The target is the bacterial UPF0102 protein A3H39_06970: MPVVKGHRQAVGRRGEAAARAFLERRGVRILVENFACAAGEIDLVGRDGNTLIFVEVKARTSAAFGPPHLAVHRQKQHQIVRAAQWYLAEQRTPEVACRFDVLAVTFPEDGGGPRIEWVQDAFPAEGVRVW

The starting design is an 81-residue helical minibinder: SEWERLIRELERGVEKLERGELEEPEVRALWRLMERLHRLAKASDQREEYMRRLNEQIDRFLPAAAAFMRREKRRARRRNQ

The site consists of a target helix bearing Arg82, Gln85, Trp86 and Ala89, flanked by loops around Ala38 and Pro94. From binder helix 2, Trp31 and Met34 rest against target Trp86, while His38 meets target Ala38. From helix 3, Asn55 and Asp59 make polar contacts with target Arg82, Leu62 lies along the target helix, and Met69 reaches target Pro94.

All structures and binding effects described here are computed rather than measured. Each mutant is compared with its parent, the best design up to that point.

## Ala66→Leu

The Ala66→Leu mutant is predicted to show stronger binding than the starting design. The alanine, on helix 3, makes no lasting contact, whereas leucine reaches target Gln85, Leu88, Ala89 and Pro94. The larger nonpolar side chain probably fills a space between the target helix and the following loop. This mutant becomes the parent.

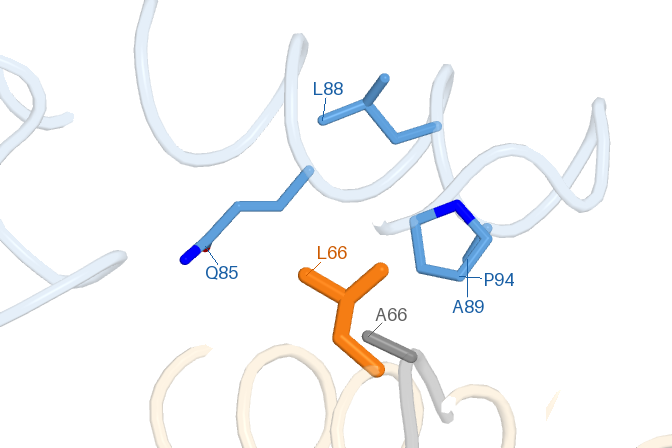
Ala66→Leu is shown with target Gln85, Leu88, Ala89 and Pro94, with the old side chain gray, the new one orange and target residues blue. Throughout, dashed lines are the polar contacts of just the one model drawn; some don't hold up in repeat predictions, and the text doesn't count them.

## Glu24→Ile/Met34→Gln

The predicted binding outcome for Glu24→Ile/Met34→Gln, relative to the parent, is a large loss. On the parent's helix 2, Glu24 forms a salt bridge with target Arg92, and Met34 lies against target Trp86. The mutations remove that charge and put an amide beside the aromatic ring. No reliable complex emerges, and the two effects cannot be separated. Neither mutation is kept.

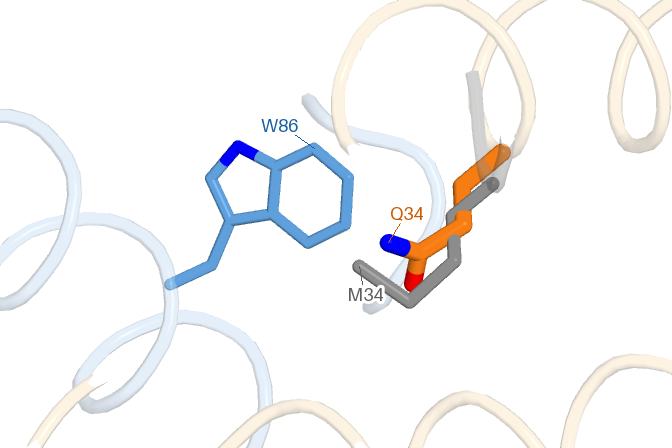
Met34→Gln is shown beside target Trp86.

## Lys73→Arg

The Lys73→Arg mutant is expected to keep roughly the parent's affinity. Lysine, on helix 3, only grazes target Arg92. Arginine hydrogen-bonds to that residue's backbone and leans on target Pro94, and binder Met69 also gains contact with target Arg92. The added contacts bring no clear benefit, so lysine stays.

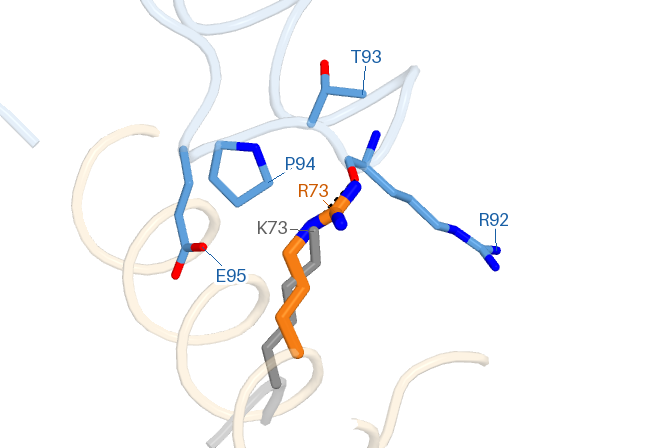
Lys73→Arg is shown with target Arg92, Thr93, Pro94 and Glu95.

## Trp31→Asn/His38→Val

With Trp31→Asn/His38→Val, the modelled interaction is severely undermined. In the parent, Trp31 covers target Trp86, Ala89 and Glu90, and His38 touches target Ala38. The mutant cannot be placed with confidence. Both replacements are smaller and may leave helix 2 burying too little surface, although either could be responsible. The parent is retained.

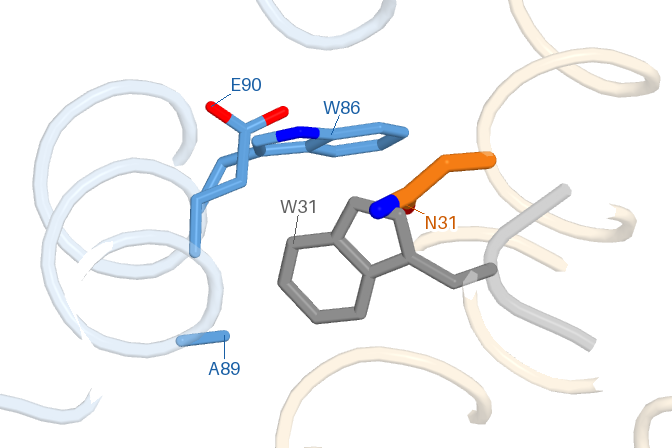
Trp31→Asn is shown with target Trp86, Ala89 and Glu90.

## Asn55→Ser/Pro63→Asn

The Asn55→Ser/Pro63→Asn mutant's engagement with the target is predicted to fade. On the parent's helix 3, Asn55 hydrogen-bonds to target Arg82, while Pro63 only brushes target Gln85. Serine may be too short to meet the arginine, but the mutant's position is uncertain and the proline replacement could also contribute. Both mutations are dropped.

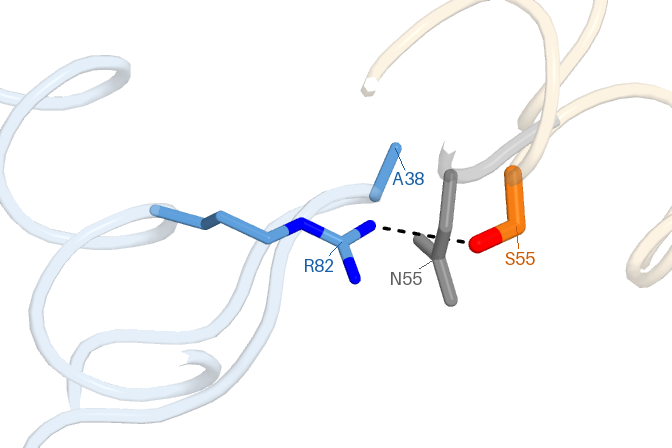
Asn55→Ser is shown with target Ala38 and Arg82.

## Asp59→Glu

The Asp59→Glu mutant is expected to show binding on par with the parent. Either acid forms a salt bridge from helix 3 to target Arg82, which suggests that the pairing tolerates an extra methylene group. Binder Asn55 loses its hydrogen bond to that arginine, while binder Met69 picks up contact with target Arg92. Aspartate is retained.

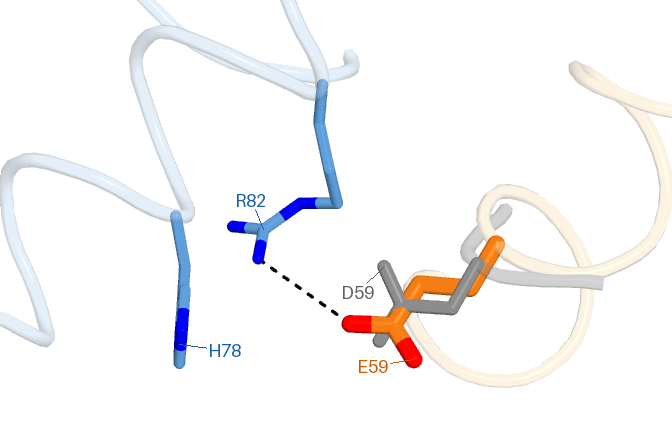
Asp59→Glu is shown with target His78 and Arg82.

## Glu24→Asp

For Glu24→Asp, the computed binding outcome is a gain over the parent. The salt bridge with target Arg92 persists, and new contacts appear on helix 3, where Arg70 meets target Trp131 and Lys73 meets target Pro94. The shorter acid may hold the binder in a slightly different position that suits these distant residues. Asp24 is carried forward.

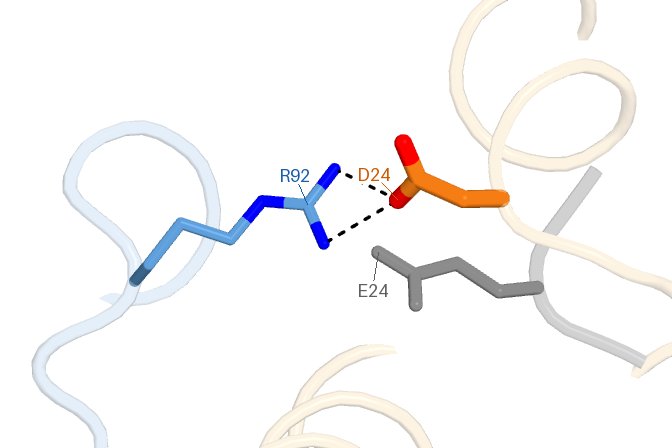
Glu24→Asp is shown beside target Arg92.

## Pro63→Leu/Leu66→Ile

The Pro63→Leu/Leu66→Ile mutant is predicted to lose much of the parent's affinity. Position 63 makes no stable contact before or after. Leu66 touches target Gln85, Leu88, Ala89, Pro94 and Trp131, but isoleucine reaches only target Val130 and Trp131, and the contacts recently gained by binder Arg70 and Lys73 disappear. Isoleucine branches closer to the backbone and may fit poorly, although replacing the proline could also reshape helix 3. The parent stands.

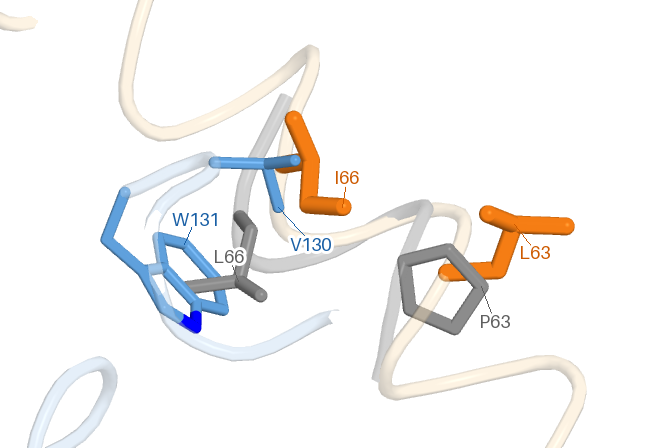
Pro63→Leu and Leu66→Ile are shown with target Val130 and Trp131, with the parent overlaid on the mutant's pose.

## Leu62→Asn

Owing to Leu62→Asn, the predicted interaction is greatly weakened. Leucine lies against target Arg82, Gln85 and Trp86 in the middle of the site, and the mutant has no dependable bound arrangement. Asparagine is similar in size, so the likely problem is polarity: burying an amide is costly without hydrogen-bonding partners. Leucine stays.

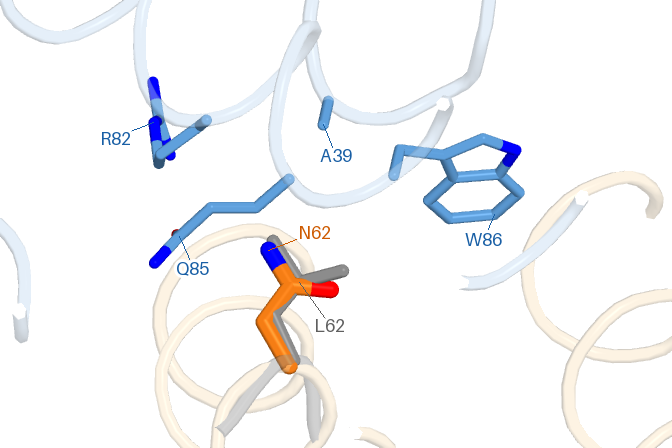
Leu62→Asn is overlaid on the parent's pose, with target Ala39, Arg82, Gln85 and Trp86.

## Glu35→Phe/Met69→Trp

The Glu35→Phe/Met69→Trp mutant's engagement is expected to fall sharply. Glu35, on helix 2, touches target Trp86 and sits near the like charge of target Glu90, while Met69 rests on target Arg92 and Pro94. Any relief of repulsion is apparently outweighed, perhaps because one or both rings are too bulky. There is no trustworthy complex to confirm this, and neither mutation is kept.

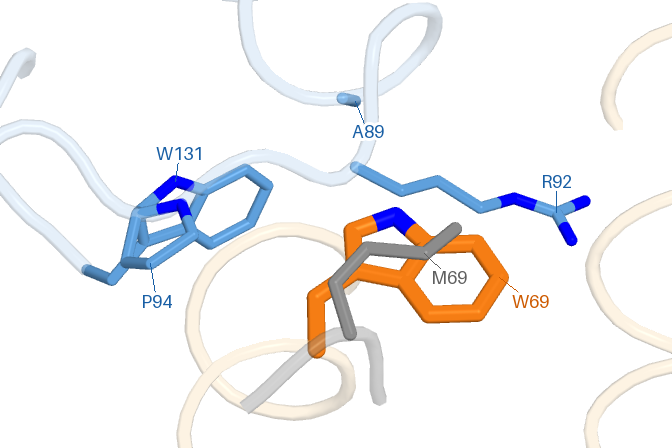
Met69→Trp is shown with target Ala89, Arg92, Pro94 and Trp131.

## Arg28→Val/Met34→Gln

The Arg28→Val/Met34→Gln mutant is predicted to bind about as well as the parent. Valine removes a positive charge on helix 2 near target Arg92 but scarcely touches that residue. Glutamine preserves the contact with target Trp86, and binder Leu66 loses target Trp131. Gln34 can therefore be accommodated here, hinting that Ile24 contributed to the earlier loss, although Val28 could be masking a cost. The parent is unchanged.

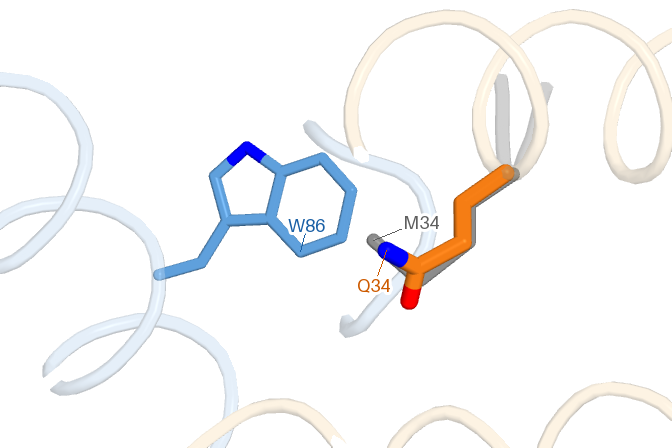
Met34→Gln is shown next to target Trp86.

## Trp31→Met

Against the parent, the modelled binding outcome for Trp31→Met is a gain. Tryptophan in this parent touches target Ala89 and Glu90, and methionine reaches target Trp86 as well. Binder Arg28 now rests on target Arg92, while binder Glu35 touches target Cys37 and hydrogen-bonds to the backbone of target Ala38. A flexible nonpolar chain probably lets helix 2 settle better than a rigid ring does. Met31 is carried forward.

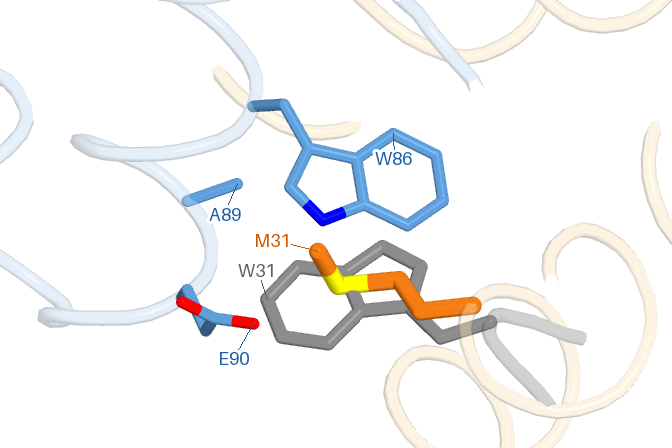
Trp31→Met is shown with target Trp86, Ala89 and Glu90.

## Ile58→Leu

The Ile58→Leu mutant is expected to retain about the same affinity. Isoleucine, on helix 3, touches target Ala38 and Ala39, and leucine trades the first of these for target Trp86. Binder Glu35 loses its new loop contacts, and binder Asn55 its hydrogen bond to target Arg82. The changes may offset one another, and isoleucine stays.

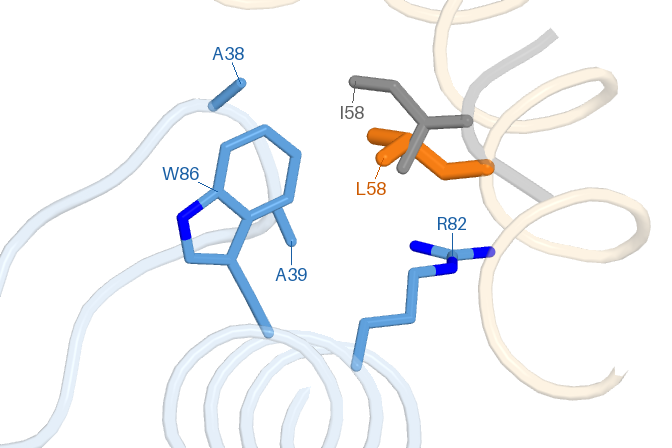
Ile58→Leu is shown with target Ala38, Ala39, Arg82 and Trp86.

## Asp24→Gln

After Asp24→Gln, the computed strength of the interaction is essentially undisturbed. The salt bridge with target Arg92 gives way to a glancing contact, and binder Arg28 no longer rests on that arginine. The bridge thus seems dispensable in this parent, and charge alone does not explain the results at position 24. Aspartate is retained.

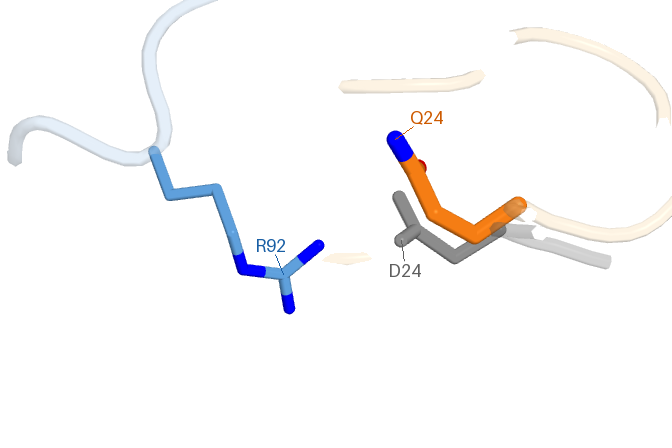
Asp24→Gln is shown beside target Arg92.

## Ile58→Arg

The Ile58→Arg mutant's engagement with the target is predicted to drop steeply. A long, charged side chain replaces the compact one that lies on target Ala38 and Ala39, and no convincing complex results. Since leucine is tolerated, arginine probably suffers from its length or from bringing positive charge near target Arg82. The mutation is discarded.

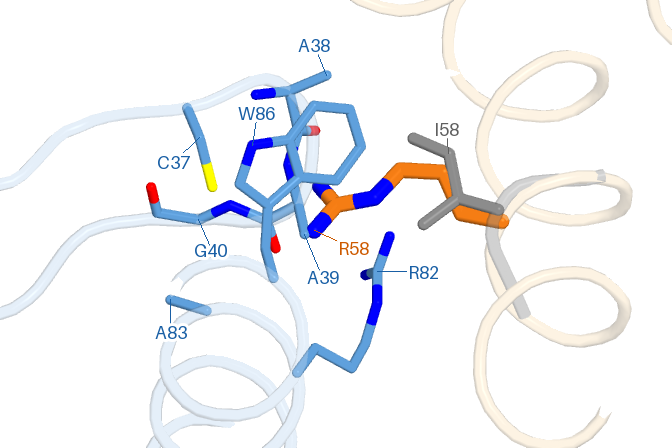
Ile58→Arg is overlaid on the parent's pose, with target Cys37, Ala38, Ala39, Gly40, Arg82, Ala83 and Trp86.

## Met34→Leu/Met69→Glu

The Met34→Leu/Met69→Glu mutant is expected to show stronger binding than the parent. Leu34 maintains the contact with target Trp86, while Glu69 keeps target Arg92 and Pro94 but gives up Ala89. Binder Phe61 now meets target Trp86, and binder Lys73 hydrogen-bonds to the backbone of target Arg92. Leucine may improve the fit around the ring, and glutamate may complement the arginine even without a salt bridge, but neither can be credited alone. Both are carried forward.

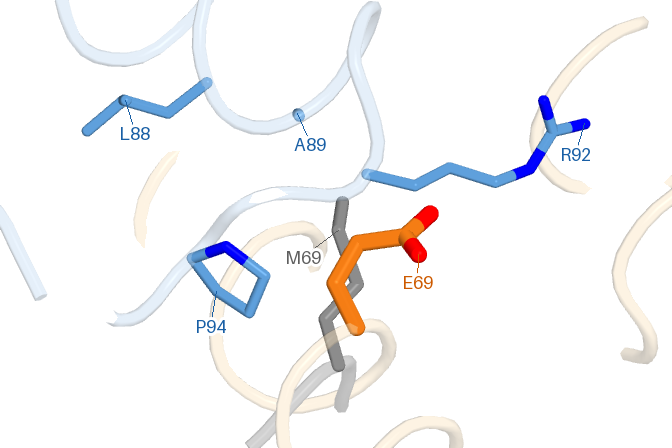
Met69→Glu is shown with target Leu88, Ala89, Arg92 and Pro94.

## What the target favors

The best design carries Glu24→Asp/Trp31→Met/Met34→Leu/Ala66→Leu/Met69→Glu. Its interface is modelled with confidence, and its predicted binding is far stronger than that of the starting design.

Its sequence is: SEWERLIRELERGVEKLERGELEDPEVRALMRLLERLHRLAKASDQREEYMRRLNEQIDRFLPAALAFERREKRRARRRNQ

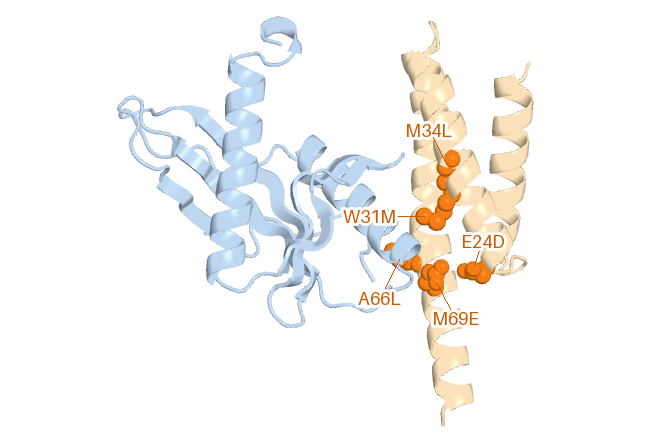
The final complex is shown with the target pale blue, the binder pale orange and side chains that differ from the start as orange spheres.

The predictions favor a nonpolar core of moderately sized side chains around target Trp86 and Ala89. The binder supplies methionine at 31 and leucine at 34, 62 and 66, supported by Phe61, with isoleucine or leucine at 58 facing target Ala39.

At the rim, they favor polar partners: Asn55 and either acid at 59 for target Arg82, and aspartate or glutamine at 24 near target Arg92. Binder Glu35 bonds to the backbone of target Ala38, while Glu69, Lys73 and Arg77 line the target loop from Arg92 to Glu95.

The clearest things to avoid are a polar residue at 62 and a long, positive one at 58. Paired mutations also argue, less directly, against shrinking 31 and 38 together, placing aromatic rings at 35 and 69, and combining Ile24 with Gln34, Ser55 with Asn63, or Leu63 with Ile66.